# Fitting a minibinder to the charged surface of a monooxygenase

A surface rich in charged side chains poses a chemical problem: water already solvates it well, so a binder must repay whatever it buries with polar partners or close packing. The site considered here, on the antibiotic biosynthesis monooxygenase from Aquisalinus, was mostly helical and mixed acidic and basic residues with a few nonpolar ones.

Target sequence: MSFAVLYQWKVDPDRIADFRLAWRELTKGFIEECGGMGSRLHHTKDGWWAAYARWPDEESRDKARLSEAYVDASTVMKEVVLERRPEITMIITDDLLTQTHHGVE

Starting binder, 83 residues: SKKERRKKIRKFLKDFFEAAKKRGVKTIEEGRALLEELLKENPKLSAEEKELILKIFDVNFDPFEPGNEGLSFEEWSERLFLD

Computed backbone of the complex, before any changes:
């Protein structure tokens, strides 16, 4: 039913702020224009960045690549992302996350 | 409005991919050539909308963009626009 994707990037260490800004704008655009159901961005101990994102279905996620939000973000992402790992697509089977910090920016 | 622009662009892209499939387009280069041909002849799209459509294509089919590896023009067109 619910669909999730894990994205992973290696980012130019001198451009982290640009990456995070682009990621925030992209995620807002996905929510507003494409049916995106939110995401969290993480910095991992191995120096990578990872985002867990929820979508209504895979079709909605795939079609988000046609959005202005995606196109706008791609320009910056191309400049600052050094590598990507393959995306991991997932079906949410059980959801016990708490909802304690809405609107933290 | 932005909503009307999105609908217009999405309809154009769907029609483009249907035409590409009927024509047997197999490569990104052939796809871009067809896209440019169809944009040139479309009086309903503004220059800004045509530019955005080209950017949408280029971002999604750039072979050097991470995440585009391993899928052909045909595979991506099917995932993005079939139905």
């Amino acid at each position: 039913m619910s669909f999730a994707v894990l994205y992973q990037w290696k980012v130019d260490p001198d451009r982290i702020a640009d990456f995070r800004l682009a990621w925030r704008e992209l995620t807002k655009g996905f929510i507003e224009e494409c049916g995106g159901m939110g995401s969290r961005l993480h910095h991992t101990k191995d120096g990578w960045w990872a985002a867990y994102a929820r979508w209504p279905d895979e079709e909605s996620r795939d079609k988000a690549r046609l959005s202005e939000a995606y196109v706008d973000a791609s320009t910056v992402m191309k400049e600052v992302v050094l590598e990507r790992r393959p995306e991991i697509t997932m079906i949410i089977t059980d959801d016990l996350l708490t909802q304690t910090h809405h609107g933290v920016e | 409005s932005k909503k009307e622009r999105r609908k217009k662009i999405r309809k154009f892209l769907k029609d483009f991919f249907e035409a590409a499939k009927k024509r047997g387009v197999k490569t990104i280069e052939e796809g871009r050539a067809l896209l440019e041909e169809l944009l040139k002849e479309n009086p309903k799209l503004s220059a800004e909308e045509k530019e955005l459509i080209l950017k949408i294509f280029d971002v999604n089919f750039d072979p050097f963009e991470p995440g585009n590896e391993g899928l052909s023009f045909e595979e991506w067109s099917e995932r993005l626009f079939l139905d």

All structures and effects on binding described here came from computation, not from experiment. At each step, a script made substitutions in the baseline, the best design up to that point, and the variant was compared with it. Substituted residues always belong to the binder, and the residues they contact belong to the target.

## 1. Glu18Ala/Leu80Asn

Glu18, in helix 1, had no persistent target contact, while Leu80, in helix 4, packed against target Asp62. The pair was predicted to be tolerated, and the baseline stayed. Ala18 remained out of contact and Asn80 only grazed Asp62. In a shifted pose, the binder lost hydrogen bonds to target Arg65 but brought its Leu13 against Leu66, perhaps an even trade.

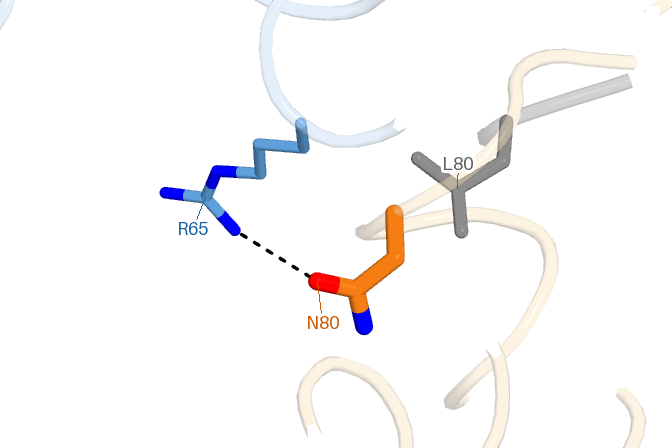
Leu80Asn near target Arg65, with the old binder overlaid on the new pose; in close-ups, old side chains are gray, new ones orange and target residues blue. Each close-up shows one of several predicted models, with close polar atoms joined by dashes; the text goes by what most predictions agree on, which may be fewer bonds.

## 2. Pro66Ser/Leu80Ile/Phe81Tyr

Loop residue Pro66 rested on target Arg84, Leu80 on Asp62 and Phe81 on Leu66. Computed binding hardly moved, and the variant was set aside. Ser66 made only glancing contacts and Tyr81 no lasting ones, while hydrogen bonds to target Arg65 disappeared. New packing by Ile80 on Leu66 and binder Leu52 on Val71 may have compensated.

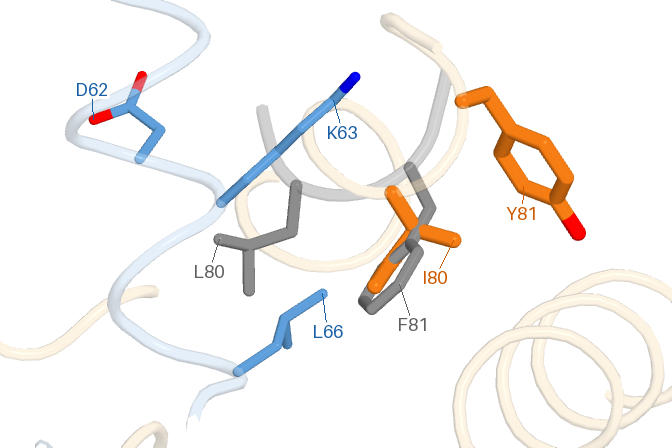
Leu80Ile/Phe81Tyr with target Asp62, Lys63 and Leu66.

## 3. Arg6Tyr

Arg6, in helix 1, lay against target Glu33. Tyrosine here was expected to enhance affinity, and the variant became the baseline. Tyr6 packed against Glu33, Cys34, Leu66 and Ser67 and hydrogen-bonded to the backbone of Lys63. Binder Lys2 and Arg10 also gained packing. The rigid ring probably filled this niche better than a flexible arginine, while its hydroxyl found a polar partner.

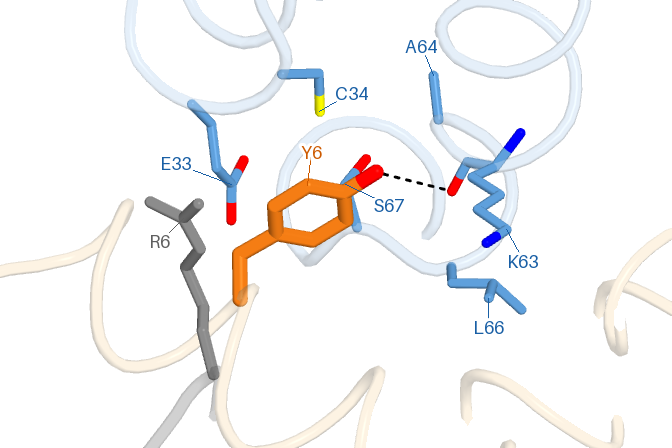
Arg6Tyr among target Glu33, Cys34, Lys63, Leu66 and Ser67.

## 4. Gly67Arg/Leu80Trp

Gly67, in a loop, had no regular partner, and Leu80 now packed against target Lys63 and Leu66. Computed binding went up, so both substitutions were carried forward. Arg67 hydrogen-bonded to Tyr70, despite lying near the like charge of target Arg65, and Trp80 packed on Asp62. Either larger side chain could have helped by reaching more of the surface.

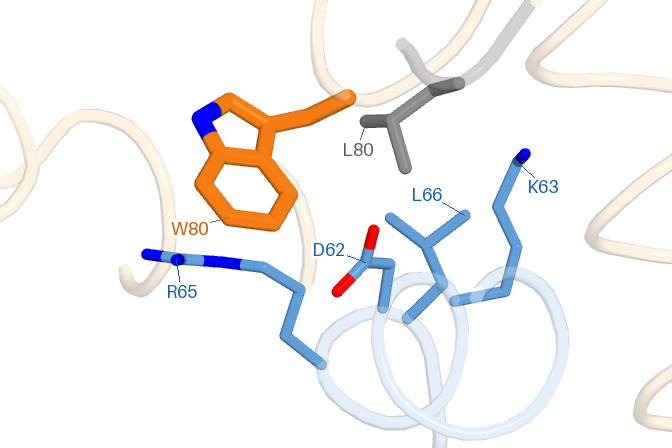
Leu80Trp beside target Asp62, Lys63, Arg65 and Leu66.

## 5. Arg5Tyr/Phe81Leu

Arg5, in helix 1, formed a salt bridge with target Glu68, and Phe81 touched Leu66. The pair was predicted to destabilize the complex severely and was dropped. No reliable pose emerged. Tyrosine cannot replace a positive charge and leucine offers less surface than phenylalanine, so either loss might have been responsible.

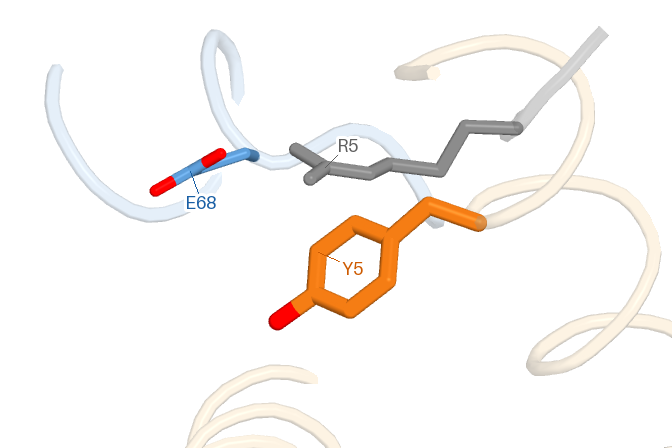
Arg5Tyr near target Glu68.

## 6. Leu52Phe/Lys55Gln

In helix 3, Leu52 packed against target Glu68 and Lys55 against Val71. This variant was far inferior by the score and was discarded. Its placement on the target was uncertain, leaving only conjecture: the ring may have crowded the interface, or the lysine's charge may have been missed near acidic residues.

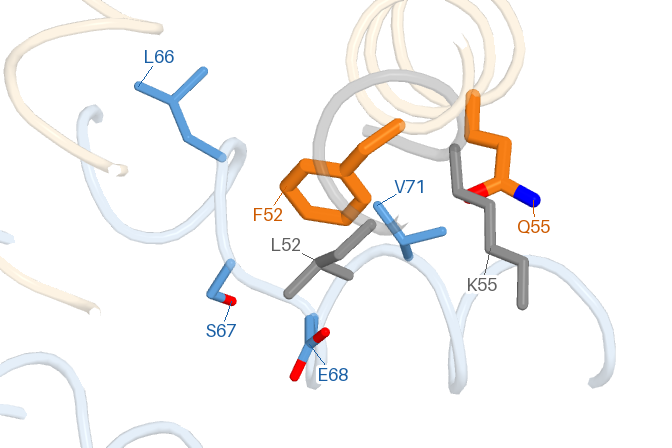
Leu52Phe/Lys55Gln facing target Leu66, Ser67, Glu68 and Val71.

## 7. Trp76Gln/Phe81Val

Helix 4 laid Trp76 against target Arg65 and Phe81 against Leu66. Replacing both was expected to reduce affinity sharply, so the baseline stood. Gln76 lost contact, and Val81 packed on Glu59, Asp62 and Lys63 instead of Leu66. Binder Tyr6 also left Glu33 and Cys34. A new salt bridge from binder Glu65 to Arg84 apparently could not offset the lost aromatic packing.

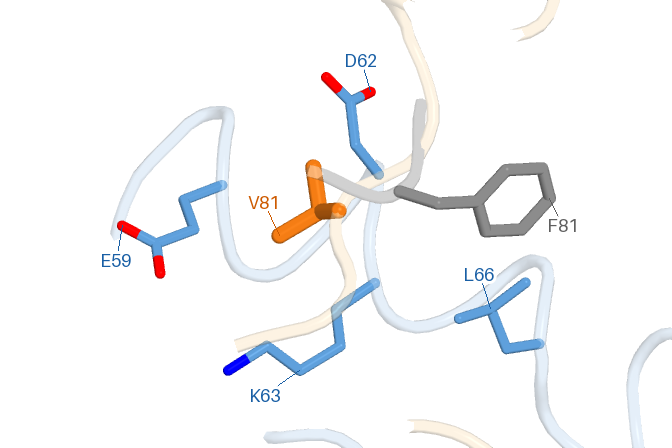
Phe81Val with target Glu59, Asp62, Lys63 and Leu66.

## 8. Tyr6Trp/Asn68Trp

Tyr6 occupied its niche by target Glu33 and Cys34, while loop residue Asn68 only brushed Arg65. Computed binding fell steeply, and neither substitution was kept. The binder could not be placed with confidence. Tryptophan is bulkier than either original residue and lacks tyrosine's hydroxyl, so a poor fit at either position was plausible.

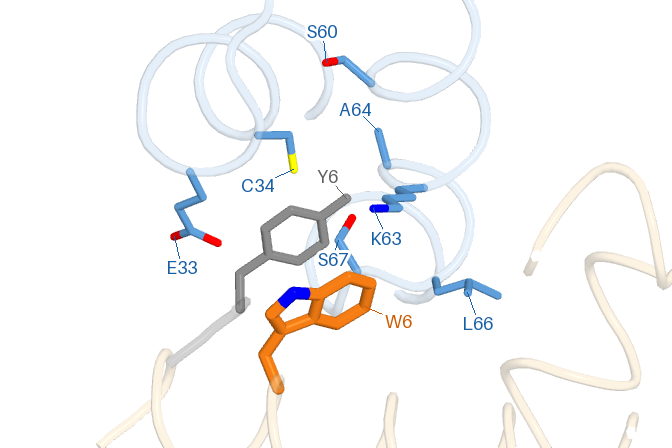
Tyr6Trp among target Glu33, Cys34, Lys63, Leu66 and Ser67.

## 9. Tyr6Gln/Ile56Phe/Val59Gln

Besides Tyr6, this step changed helix 3, where Ile56 touched target Leu66 and Val71, and Val59 touched Tyr70, Val71 and Ser74. The combination was predicted to be very damaging and was rejected. It yielded no dependable structure. Removing a ring, enlarging a packed side chain and putting an amide against nonpolar surface could each have contributed.

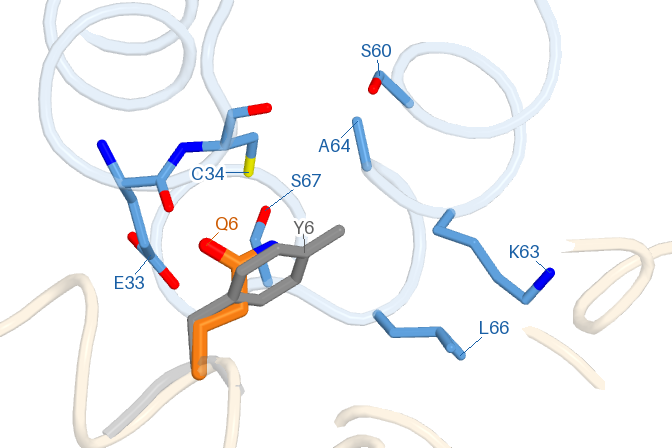
Tyr6Gln near target Glu33, Cys34, Lys63 and Leu66, with the variant overlaid on the earlier pose.

## 10. Ile56Met/Val59His

Ile56 and Val59 together covered the target patch formed by Leu66, Tyr70 and Val71. A large reduction in affinity was predicted, and the baseline was retained. Without a credible pose, the cause remained open. Compact, branched side chains may have suited this patch better than flexible methionine or larger, more polar histidine.

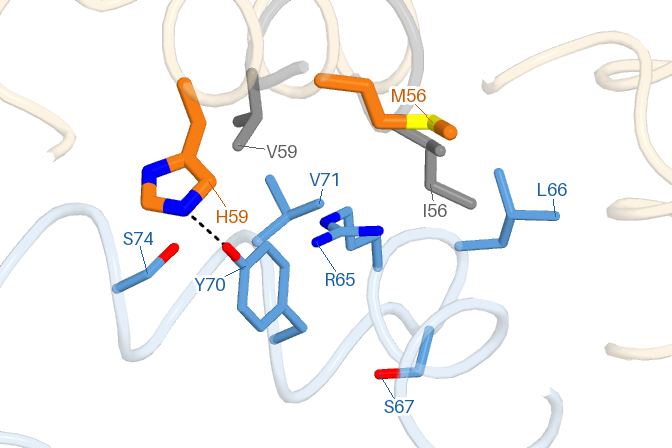
Ile56Met/Val59His opposite target Leu66, Tyr70, Val71 and Ser74.

## 11. Ile56Val/Arg67Asn

Ile56 packed on target Leu66 and Val71, and Arg67 hydrogen-bonded to Tyr70. The variant was inferior by the score and went no further. Val56 kept the same partners, while Asn67 packed on Tyr70 and hydrogen-bonded to it and to Arg84. These contacts did not explain the decline, although both side chains were smaller and may have buried less surface.

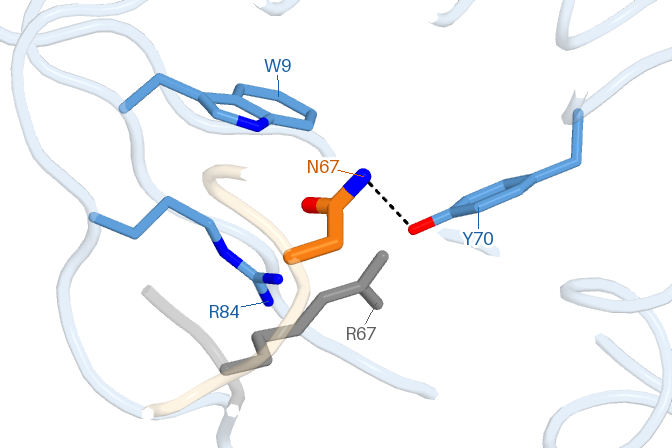
Arg67Asn with target Trp9, Tyr70 and Arg84, the old binder overlaid on the new pose.

## 12. Ala47Pro

Ala47, in helix 3, made no sustained contact with the target. Proline was predicted to be tolerated, but gave no reason to change the baseline. It too stayed clear of the target. Its position near the start of the helix, where proline is often accommodated, probably made it harmless.

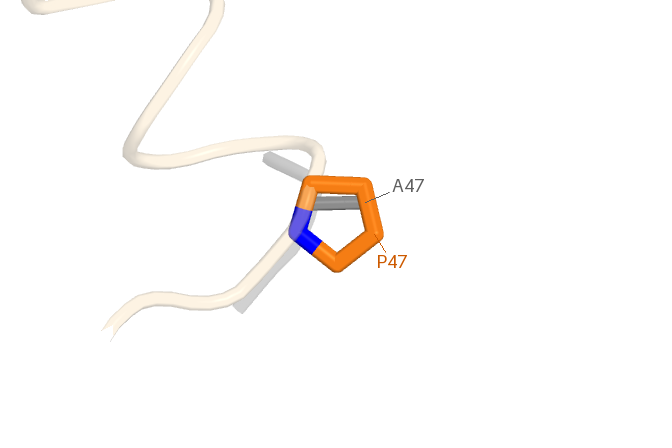
Ala47Pro, with no target residue close enough to draw.

## 13. Arg10Pro/Asp83Phe

Arg10, in helix 1, formed a salt bridge with target Glu59 and packed against the like-charged Lys63. Terminal Asp83 only skimmed those residues. The pair was expected to reduce affinity greatly and was abandoned. No trustworthy pose was found. Proline in mid-helix breaks backbone hydrogen bonding and may have distorted the segment carrying Tyr6, although Phe83 could not be cleared.

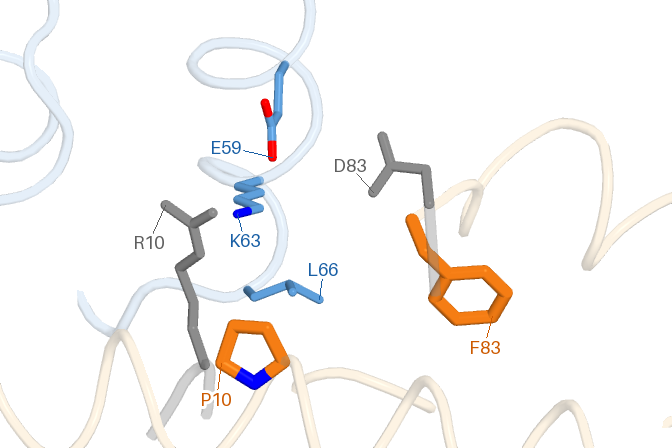
Arg10Pro/Asp83Phe near target Glu59, Lys63 and Leu66.

## 14. Tyr6Arg

Tyr6 packed on target Glu33, Cys34, Leu66 and Ser67 and bonded to the Lys63 backbone. On restoring arginine, computed binding dropped sharply, so tyrosine stayed. Arg6 engaged only Glu33, through packing and a hydrogen bond to its backbone. The pose shifted, and binder Arg10 lost Glu59 and Lys63. This isolated substitution suggested that tyrosine helped position the whole helix.

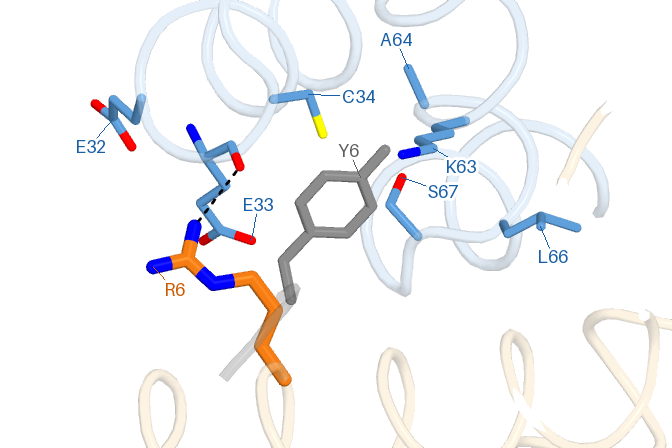
Tyr6Arg among target Glu32, Glu33, Cys34, Lys63 and Leu66.

## 15. Asn60Tyr/Arg67Glu

Asn60, in helix 3, packed on target Arg65 and hydrogen-bonded to both its backbone and side chain, while Arg67 bonded to Tyr70. The substitutions were predicted to destabilize the complex strongly and were not kept. The modelled placement was unreliable. Glutamate might have seemed a good neighbor for Arg65, but the charge reversal, the loss of asparagine's compact amide, or both, apparently cost more.

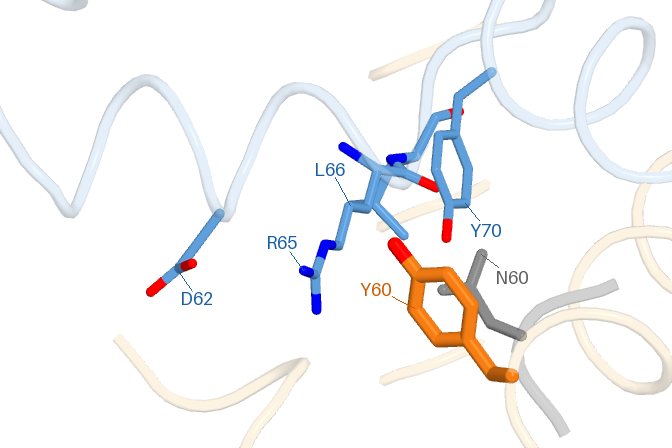
Asn60Tyr beside target Asp62, Arg65, Leu66 and Tyr70.

## 16. Lys55Arg/Glu65Asp/Leu82Gly

Lys55 packed against target Val71, whereas loop residues Glu65 and Leu82 had no stable partners. Together the substitutions were predicted to be advantageous, and all entered the baseline. Arg55 kept Val71 and added a salt bridge to Asp72. Asp65 only grazed Lys78, and Gly82 remained out of contact. Binder Arg67 also gained hydrogen bonds, to Ser74 and, through its own backbone, to Arg65. The salt bridge was an attractive explanation, but was never tested alone.

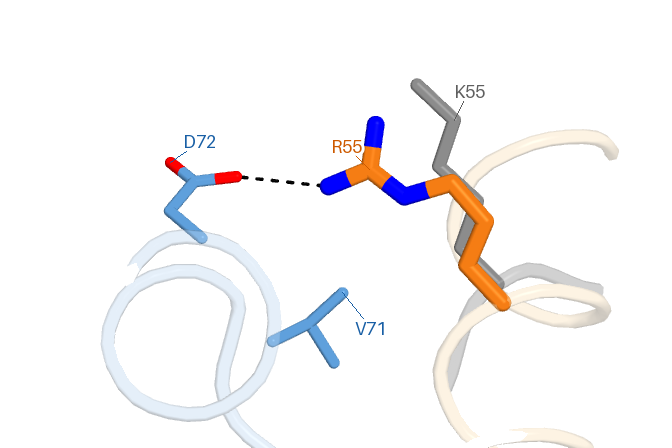
Lys55Arg with target Val71 and Asp72.

## 17. Trp80Asn

Trp80 now lay across target Asp62, Lys63 and Leu66, hydrogen-bonding to the Asp62 backbone and, through its own backbone, to Lys63. With asparagine, computed binding went down, and tryptophan was retained. Asn80 preserved only the bond to Lys63. Asparagine had been tolerated in place of leucine in step 1, so the broad indole probably supplied something that neither smaller residue could.

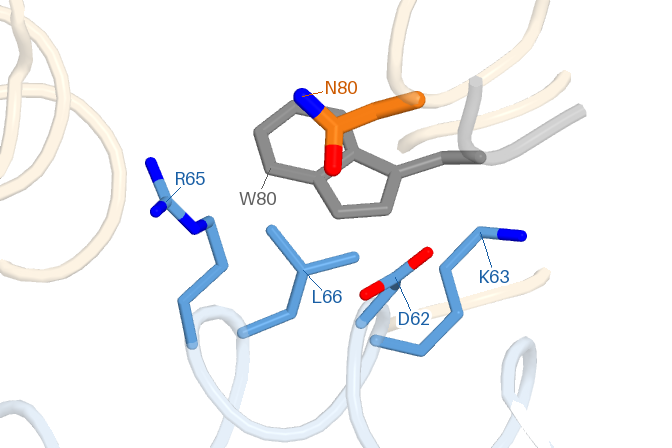
Trp80Asn beside target Asp62, Lys63, Arg65 and Leu66.

## 18. Lys2Asn/Tyr6Phe/Leu52Phe

Lys2, in helix 1, touched target Glu33, Tyr6 filled the adjacent niche, and Leu52 touched Glu68. The variant proved far inferior by the score and was discarded. No convincing pose was obtained. Phenylalanine at position 6 lacked the hydroxyl for bonding to Lys63, but Leu52Phe had also featured in the large decline of step 6, so the hydroxyl's importance remained unproven.

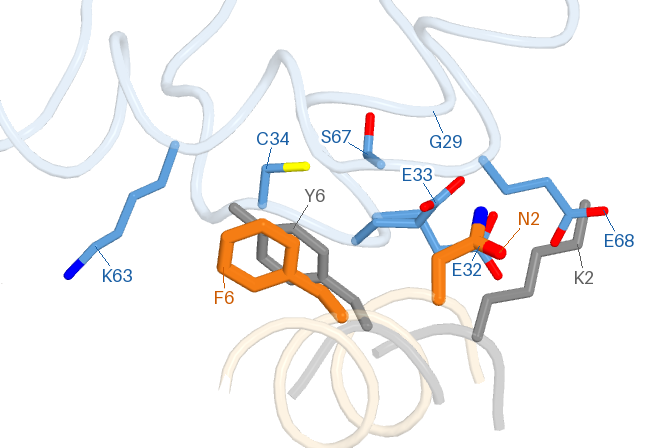
Lys2Asn/Tyr6Phe near target Glu32, Glu33, Cys34 and Lys63, with the variant overlaid on the earlier pose.

## 19. Trp76Met/Phe81Tyr

Trp76 rested on target Arg65, and Phe81 on Lys63 and Leu66. The pair was expected to reduce affinity, leaving the baseline unchanged. Met76 made no lasting contact, Tyr81 kept only Leu66, and binder Arg67 lost its backbone bond to Arg65 and its packing on Tyr70. Since Phe81Tyr had been part of a tolerated variant in step 2, losing the tryptophan was the likelier cause.

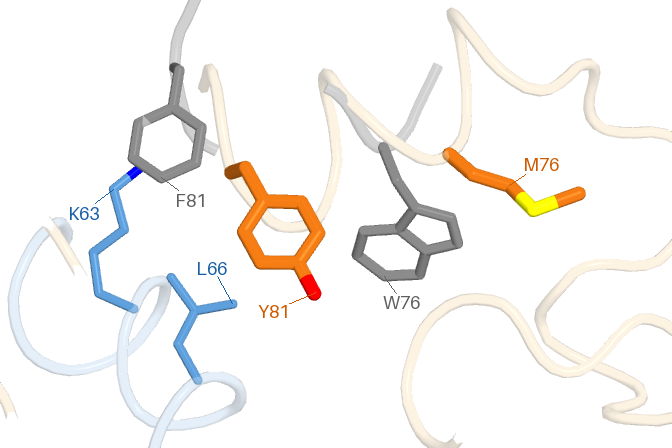
Trp76Met/Phe81Tyr with target Lys63 and Leu66, the old binder overlaid on the new pose.

## What the predictions favor at this site

The best design came from step 16 and carried Arg6Tyr, Lys55Arg, Glu65Asp, Gly67Arg, Leu80Trp and Leu82Gly. Its interface was modelled with confidence, and its computed binding was far better than that of the starting design.

Final binder: SKKERYKKIRKFLKDFFEAAKKRGVKTIEEGRALLEELLKENPKLSAEEKELILRIFDVNFDPFDPRNEGLSFEEWSERWFGD

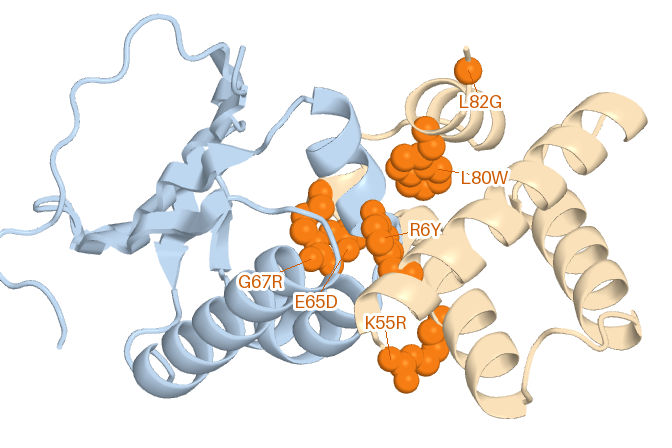
The final complex, with the target pale blue, the binder pale orange and side chains that differ from the start as orange spheres.

The predictions most clearly favored tyrosine at binder position 6, in the niche formed by target Glu33, Cys34, Lys63, Leu66 and Ser67, and tryptophan at position 80, across Asp62, Lys63 and Leu66. Both combined broad packing with a hydrogen bond to the target backbone, and both were supported by single substitutions.

Other preferences were less certain because they rested on combined substitutions. The better designs kept branched, nonpolar Ile56 and Val59 over the target's Leu66, Tyr70 and Val71 patch, Leu52 against Glu68, and aromatic Phe81 on Leu66. Target Arg65 was met by the amide of Asn60 and the ring of Trp76. Binder arginines at positions 5 and 55 paired with Glu68 and Asp72, while the one at 67 hydrogen-bonded to Tyr70 and Ser74.

The predictions argued against bulkier residues at binder positions 52, 56, 59 and 60, against removing the rings at 6, 76, 80 and 81, and against proline in the middle of helix 1. Overall, they favored a snug nonpolar center, flanked by aromatic rings and by charges matched to the target's acidic edge.